# Substitutions in a nanobody against rice phosphopantothenate–cysteine ligase 2

Target, phosphopantothenate–cysteine ligase 2 from Oryza sativa subsp. japonica: MAADPTTGGGEAESFFRAAPPLRDQDRVAGDLADFVARHSGSGGGGRLAGVVCVTSGGTTVPLEQRCVRYIDNFSSGQRGAASTEYFLKAGYAVIFIYRRGSKQPYCRFLPEDSFLDLFELGEESDIQVPESHAAVVKTAIRNYRKAIDEGLLLKLPFTTIFEYLQLLQMVGTAMNCLGRQGMFYLAAAVSDFYVPWESMAKHKIESASGPLNMQLNQVPKMLFILRKQWAPSAFCVSFKLETDPDILLQKAEAALRKYGMNVVVANELANYKDVVVMVTSNGRTTVRRPSKEDDVEEQLIDLLVEMHSEHIMQLNQDVHKLT

Starting nanobody (VHH): EVQLVESGGGVVQPGGSLRLSCAASGFTFSTYALYWYRQAAGIERELIASIYRGGETNYVDSVKGRFTISRDNSENTMYLQMNSLRAEDTGLYYCATPYWLSGKYEYYWGQGTLVTVSS

Computed backbone of the complex, before any changes:
Amino acid sequence: MAADPTTGGGEAESFFRAAPPLRDQDRVAGDLADFVARHSGSGGGGRLAGVVCVTSGGTTVPLEQRCVRYIDNFSSGQRGAASTEYFLKAGYAVIFIYRRGSKQPYCRFLPEDSFLDLFELGEESDIQVPESHAAVVKTAIRNYRKAIDEGLLLKLPFTTIFEYLQLLQMVGTAMNCLGRQGMFYLAAAVSDFYVPWESMAKHKIESASGPLNMQLNQVPKMLFILRKQWAPSAFCVSFKLETDPDILLQKAEAALRKYGMNVVVANELANYKDVVVMVTSNGRTTVRRPSKEDDVEEQLIDLLVEMHSEHIMQLNQDVHKLT
Amino acid sequence: EVQLVESGGGVVQPGGSLRLSCAASGFTFSTYALYWYRQAAGIERELIASIYRGGETNYVDSVKGRFTISRDNSENTMYLQMNSLRAEDTGLYYCATPYWLSGKYEYYWGQGTLVTVSS
């Protein structure tokens, strides 16, 4: 039986079978099941706008099984972290699949390299936050605690391409029961190639052997599998980032059709914080932040929420007839 | 081999009560959320009640106050106590749980138990 050349279905199954086991898989599965169950059913009854899976940061491709070295598909995670904040504000529950060490929701403006500057020793050696940081830290804690304590934010970390795709599969299949209420917001920078796990050196590769030759396999077309198998009714948003604006919109339109995306967000590398173009089957919508003090994600998420609301409300005549 | 078996369905008059049971096997019952779904004729299955591994519960508005979901982890059994039953509660009731099997996260379902509310 020949595989569909556009799906890579057999290659996807081989990828997962050969991948290293996901650490804490049972705990992740339990947490995910609880989260999805909490937000199923009456969640669409006017209190919850939807459930979104946001992917954020960049994947790595390990070069050794006990990895010291890797190829990094870098992303700070700013887009995903900011978008998660705006989805939560819009009344969504969020599953946040993120690269360890990337930007986190509500923490984007806090010092990373100067973490101890957030604290000082007060009287009797009590730990406190200096006045200069107090308002920012209080706001971050309040917003984060509310999201976690109300069960609206589930954080699932990854580092490798293997972990990322394993988590995406788990979330994709789990969210299928949400139907049209589910959204995928796939902002992570995902590697296109990987070293097969069984082909890797078990330990650090020695440089004394001369040039390093490596076989890189293509990562299976997981966007296609997500759209066709795991969560076919969900509202799917993907991203295209290019340095060349002349080809950017062409590639975004091609991705829209090839993968059956509802929206492809087109970004130019030079100005991706300032402006994005939303590409849909109905045309293009340019979103521009008013100033450098604003997030482009605020209006982007407002528009996506509106489009998703229309997607949820579109009842297929055939679905009602199949009763 | 994950198995869920519902029981306790039957015919009852409006205002009456029934207690459904879901016996589970083949997985670590205590670590997963458990659900009751209802399917009326000509309608898709709808989630009506959830119980999380920590014991927290959730209900759709149409059953809140009338139905109570519970679990007994020592007996691997989930329950649905249905009080003040109405004609619109008539349907096939399923228990469900998600489970990770063979690289996939899937929902497992029982065969369903029929509840008929009629005078």

The site lies mainly on two helical stretches of the target, Gln25 to Arg38 and Gln169 to Ala174, which mix charged, polar and nonpolar side chains. Numbering is sequential along each chain and follows no antibody scheme. All structures and binding effects here are computed predictions, not measurements.

Each round alters the working design, the best one so far. At first this is the starting nanobody, which cannot be placed on the target with confidence.

## Round 1: E56S, S102R and Y107D

Is the interaction with the target likely to be reinforced by E56S, S102R and Y107D?

Result: No, it is likely left as is.

The binder loses a negative charge in CDR2, while CDR3 gains an arginine and trades an aromatic ring for aspartate. No reliable binding position emerges, and the starting design stays.

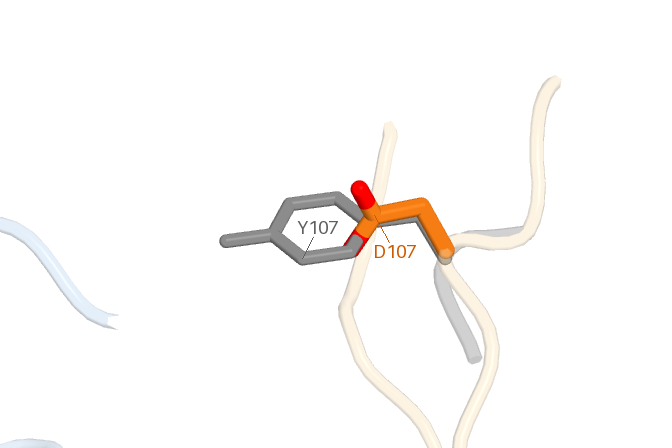
Y107D, with the old binder laid onto the new pose and no target residue near enough to draw; close-ups show old side chains in gray, new ones in orange and target residues in blue. The close-ups each come from a single predicted structure, whose polar contacts are dashed; the text goes by what most predictions agree on, which may be fewer bonds.

## Round 2: T31N, E56Q and G103H

True or false: relative to the working design, T31N, E56Q and G103H are predicted to favor binding.

Result: False; predicted binding is equally poor.

These substitutions put a new polar side chain in each CDR. The binder's placement remains uncertain, leaving no contacts to interpret, and none is kept.

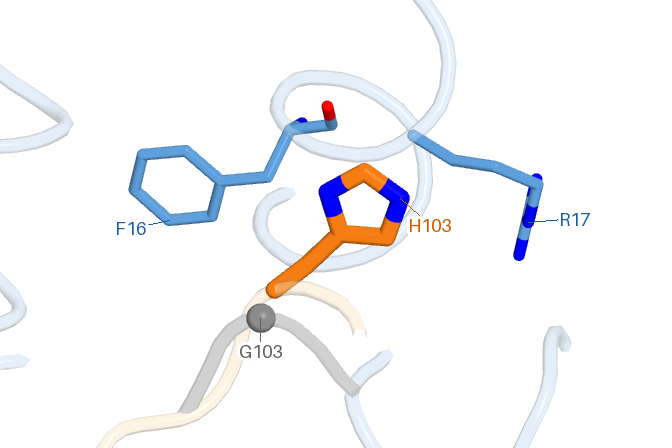
G103H, with target Phe16 and Arg17.

## Round 3: E56D, K104E and Y107D

Is the variant with E56D, K104E and Y107D predicted to improve on the working design?

Result: No, the two are roughly equal.

Shortening the acid in CDR2 and making CDR3 more negative still gives no dependable model of the complex. The starting design remains.

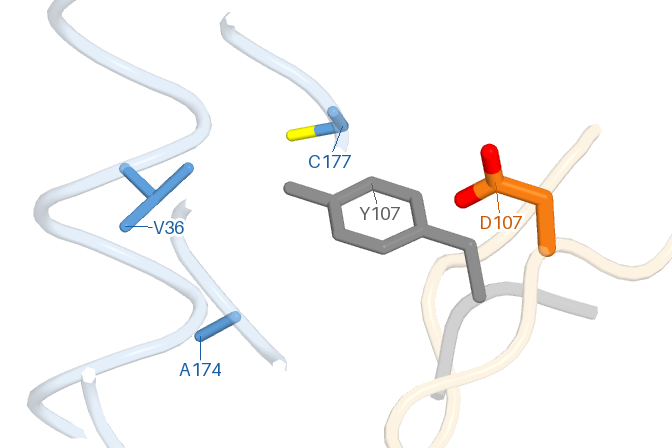
Y107D, with target Val36, Ala174 and Cys177.

## Round 4: E56S, Y105W and Y107D

Does the variant with E56S, Y105W and Y107D lose predicted affinity for the target?

Result: No, it gains predicted affinity and becomes the working design.

The binder now takes a defined position. Its Trp105, in CDR3, nestles among target Ala29, Leu32, Ala33, Met170, Thr173 and Ala174, and hydrogen-bonds to Thr173 and the Met170 backbone. A broad indole ring with an NH group plausibly suits this mostly nonpolar patch spanning both helices.

Binder Ser56 hydrogen-bonds to target Arg38, while Asp107 finds no lasting partner. E56S and Y107D also appeared in round 1, which points toward the tryptophan without isolating it.

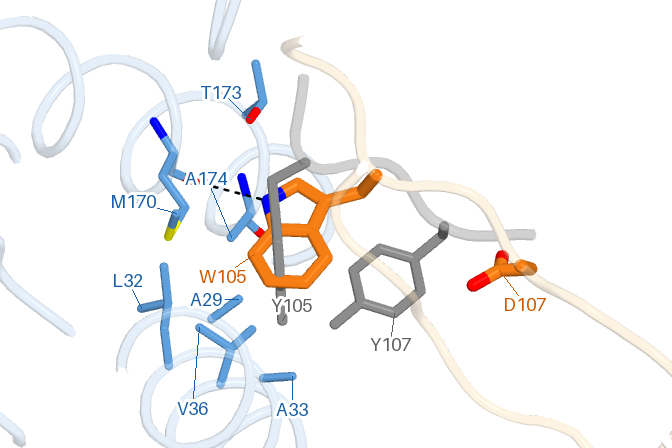
Y105W and Y107D, with target Ala29, Leu32, Ala33, Val36, Met170, Thr173 and Ala174.

## Round 5: W105Y and D107Y

Are W105Y and D107Y likely to reinforce the interaction?

Result: No, they likely undermine it.

Restoring both CDR3 tyrosines leaves only E56S, and the defined binding position disappears. Binder Ser56 alone appears insufficient, so Trp105 and Asp107 stay.

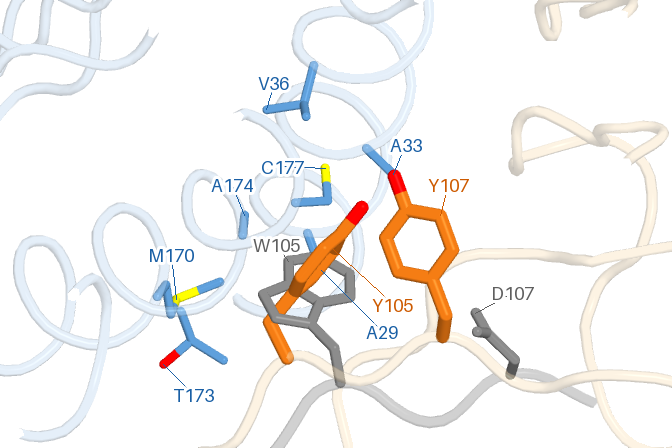
W105Y and D107Y, with target residues including Ala29, Ala33, Met170 and Thr173.

## Round 6: W105F

True or false: relative to the working design, W105F is expected to favor binding.

Result: False; it is expected to disfavor binding.

This substitution isolates binder position 105, and it is enough to make the placement unreliable. Phenylalanine is aromatic, but it is smaller than tryptophan and has no side-chain hydrogen-bond donor. Either difference could weaken the fit around target Met170 and Thr173. Trp105 is retained.

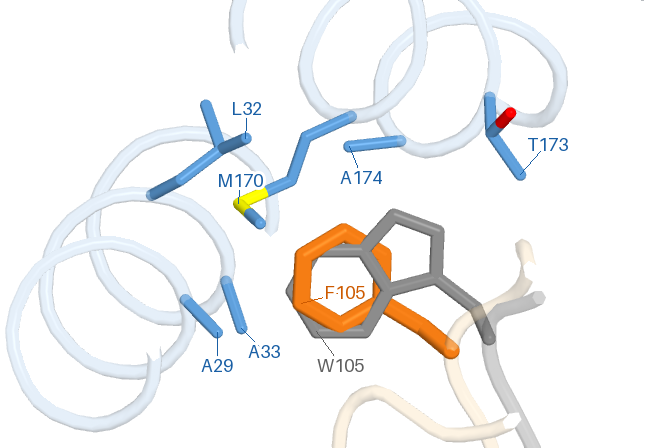
W105F, with target Ala29, Leu32, Ala33, Met170, Thr173 and Ala174.

## Round 7: G54S and W105Y

Is the variant with G54S and W105Y predicted to be an improvement?

Result: No, it is a step backward.

Binder Gly54 has no stable contact to lose, so the return to an uncertain placement probably comes from replacing Trp105. Tyrosine can donate a hydrogen bond, which suggests that the indole's size and geometry matter. Neither substitution is kept.

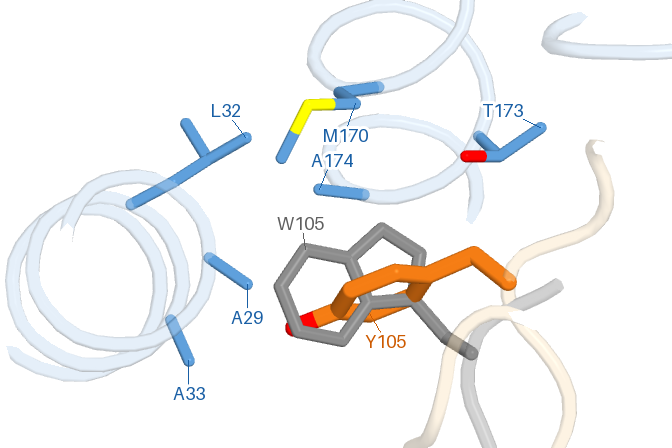
W105Y, with target Ala29, Leu32, Ala33, Met170, Thr173 and Ala174.

## Round 8: T31R, A33V and N58K

Does the variant with T31R, A33V and N58K lose predicted affinity?

Result: No, it makes a large predicted gain and becomes the working design.

In CDR1, Thr31 only grazes target Asp26 and Gly30. Its replacement, Arg31, rests against Gly30 and forms a salt bridge with target Asp31, despite the nearby positive charge of target Arg27. Binder Val33 presses against target Asp34 and Ala37, where alanine only brushes Asp34. In CDR2, Lys58 reaches target Gly43, whereas asparagine has no regular partner.

Binder Thr28 and Tyr32 also gain hydrogen bonds to target Asp26, while Trp100 loses contact with target Ala29. Charge pairing and fuller packing may both help, but no single substitution can take the credit.

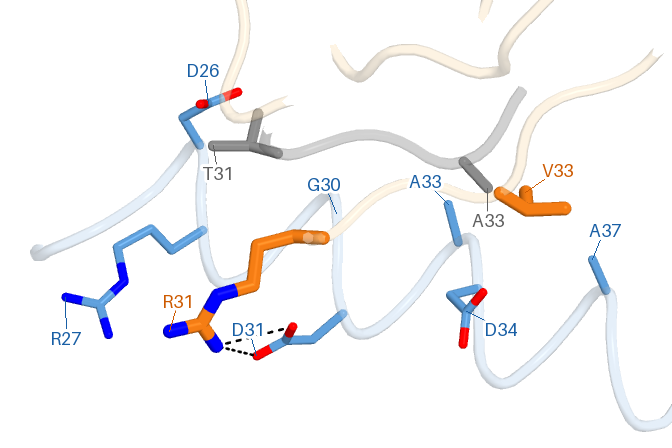
T31R and A33V, with target Asp26, Arg27, Gly30, Asp31, Ala33, Asp34 and Ala37.

## Round 9: W100Y

Is the interaction likely to be reinforced by W100Y?

Result: No, it is likely left about the same.

Binder Trp100, in CDR3, lies against target Gln25, Gln169 and Met170. Tyrosine still meets Gln25 and Met170 and hydrogen-bonds to Gln169. Elsewhere, binder Arg53 and Ser56 lose hydrogen bonds to target Arg38, and Lys58 leaves target Gly43. A smaller ring seems tolerated here, but Trp100 stays.

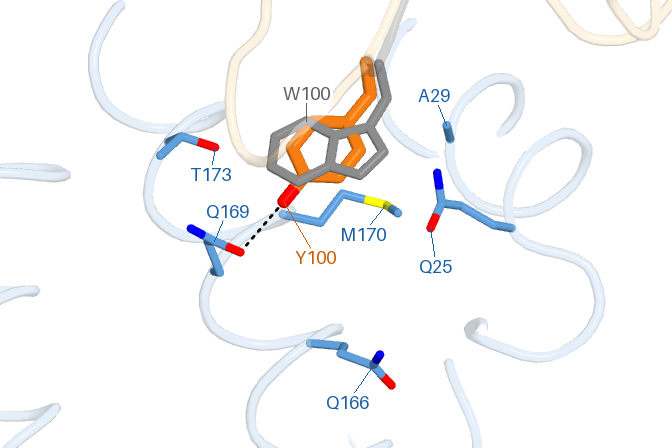
W100Y, with target residues including Gln25, Gln169 and Met170.

## Round 10: Y52F, G54E and S56T

True or false: Y52F, G54E and S56T are predicted to favor binding over the working design.

Result: False; predicted binding is essentially unaffected.

In CDR2, Phe52 covers target Asp34, Ala37 and Arg38 as tyrosine does, so the hydroxyl looks dispensable. Binder Glu54 gains a salt bridge with Arg38 but approaches the like-charged Asp34, and Thr56 gives up serine's hydrogen bond to Arg38.

Binder Lys104 gains contact with target Ala2, while the Arg53 backbone bond to Arg38 and the Lys58 contact with Gly43 disappear. Gains and losses may cancel, and nothing is carried forward.

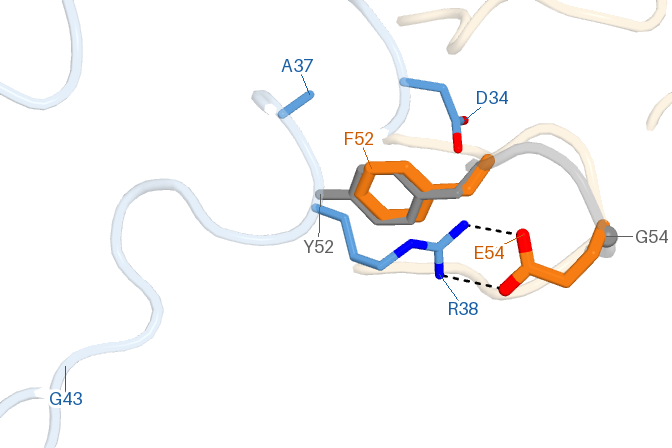
Y52F and G54E, with target Asp34, Ala37, Arg38 and Gly43.

## Round 11: S30D and G54D

Is the variant with S30D and G54D predicted to improve on the working design?

Result: Yes, slightly, and both substitutions are carried forward.

Binder position 30 makes no persistent contact before or after. Binder Asp54 forms a salt bridge with target Arg38 without glutamate's close approach to target Asp34, perhaps because it is shorter. The Arg53 backbone bond to Arg38 and the Lys58 contact with Gly43 are again lost, which may limit the gain. The two substitutions' contributions cannot be separated.

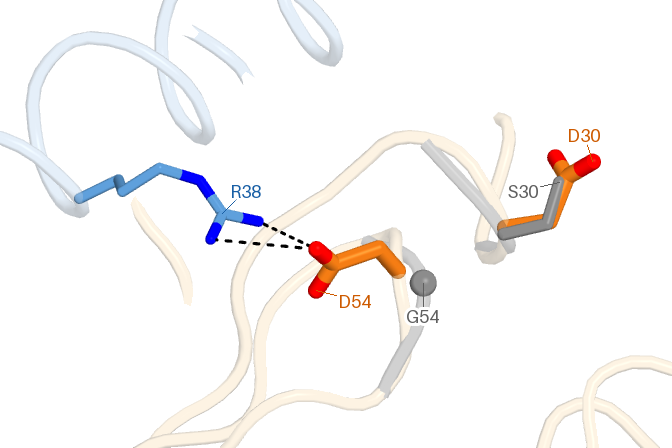
G54D and S30D, with target Arg38.

## Round 12: R31S and S56E

Does the variant with R31S and S56E lose predicted affinity?

Result: No, predicted affinity is roughly preserved.

Binder Ser31 still touches target Gly30, replaces the salt bridge to target Asp31 with a hydrogen bond, and removes the like charge near target Arg27. Binder Glu56 makes the opposite trade at target Arg38, from hydrogen bond to salt bridge.

Binder Arg53 adds contact with Asp31 and a salt bridge with target Asp34, and framework Leu47 meets target Gly43. These additions bring no net benefit, and the working design stays.

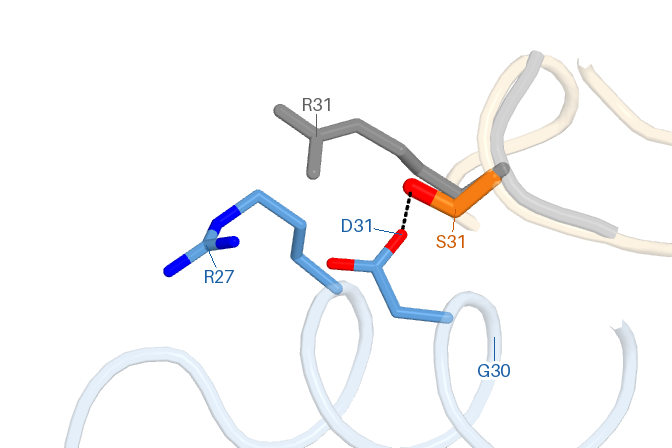
R31S, with target Arg27, Gly30 and Asp31.

## Round 13: Y32L

Is the interaction likely to be reinforced by Y32L?

Result: No, it is likely undermined severely.

Binder Tyr32, in CDR1, lies across target Asp26, Ala29 and Gly30 and hydrogen-bonds to the side chain and backbone of Asp26. Leucine, lacking the flat ring and hydroxyl, keeps none of this. Binder Thr28 also loses its hydrogen bonds to Asp26, suggesting that tyrosine helps position the loop.

Binder Arg31 gains a salt bridge with Asp26 and escapes target Arg27, and binder Tyr35 meets target Ala37, but these do not compensate. Tyr32 stays.

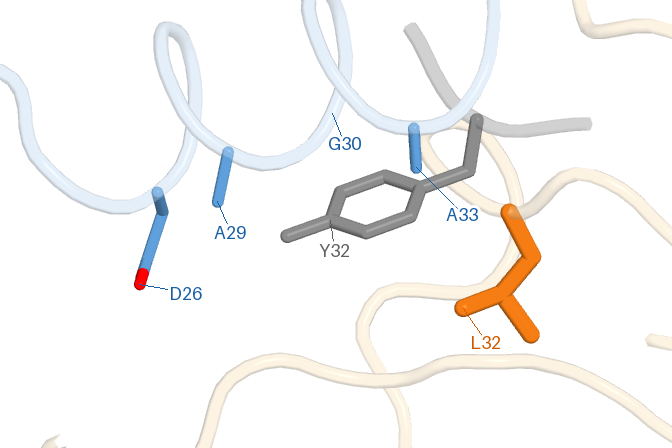
Y32L, with target Asp26, Ala29, Gly30 and Ala33.

## Round 14: D54E, G55K and L101K

True or false: D54E, G55K and L101K are expected to favor binding over the working design.

Result: False; they probably disfavor predicted binding.

Binder Glu54 keeps the salt bridge to target Arg38 but, as in round 10, comes close to target Asp34. Binder positions 55 and 101 have no consistent contact before or after. Repulsion is a plausible cause, though the lysines could also affect loop shape. None is kept.

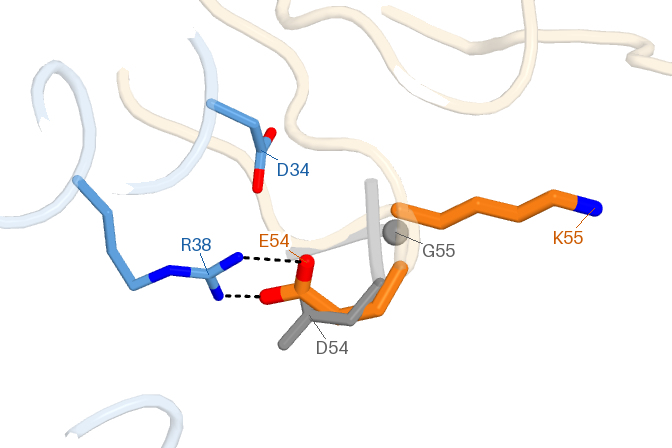
D54E and G55K, with target Asp34 and Arg38.

## The resulting design

The best design is that of round 11, carrying S30D, T31R, A33V, G54D, E56S, N58K, Y105W and Y107D. It is predicted to be far better than the start, with a confidently modelled interface.

Final nanobody: EVQLVESGGGVVQPGGSLRLSCAASGFTFDRYVLYWYRQAAGIERELIASIYRDGSTKYVDSVKGRFTISRDNSENTMYLQMNSLRAEDTGLYYCATPYWLSGKWEDYWGQGTLVTVSS

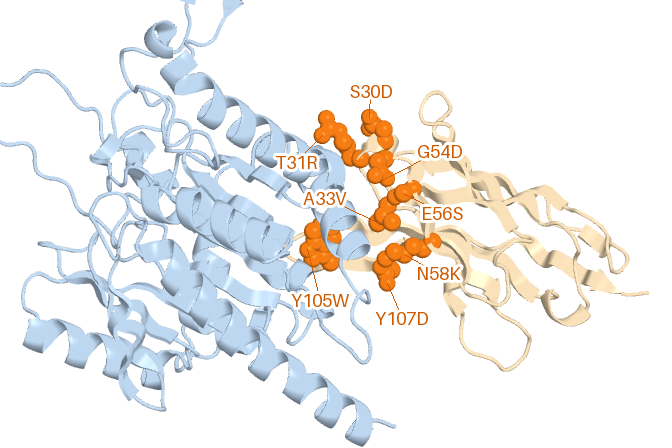
The final complex, with the target in pale blue, the binder in pale orange and side chains that differ from the start as orange spheres.

## What this target wants from a binder

The predictions most clearly favor two aromatic anchors on the binder: Trp105 against the nonpolar patch spanning the helices, and Tyr32, which joins Thr28 in hydrogen-bonding to target Asp26.

With less certainty, because the substitutions came in groups, they favor a compact nonpolar valine at binder position 33, a hydrogen-bonding or positive side chain at 31 facing target Asp31, and a short acid at 54 facing target Arg38. In the final model, binder Ser56 and Lys58 also hydrogen-bond to Arg38, and Arg53 pairs with target Asp31. Binder positions 52 and 100 supply aromatic packing and appear to tolerate another ring.

The predictions argue against smaller aromatics at 105, leucine at 32 and, tentatively, a longer acid at 54 that brings negative charge close to target Asp34.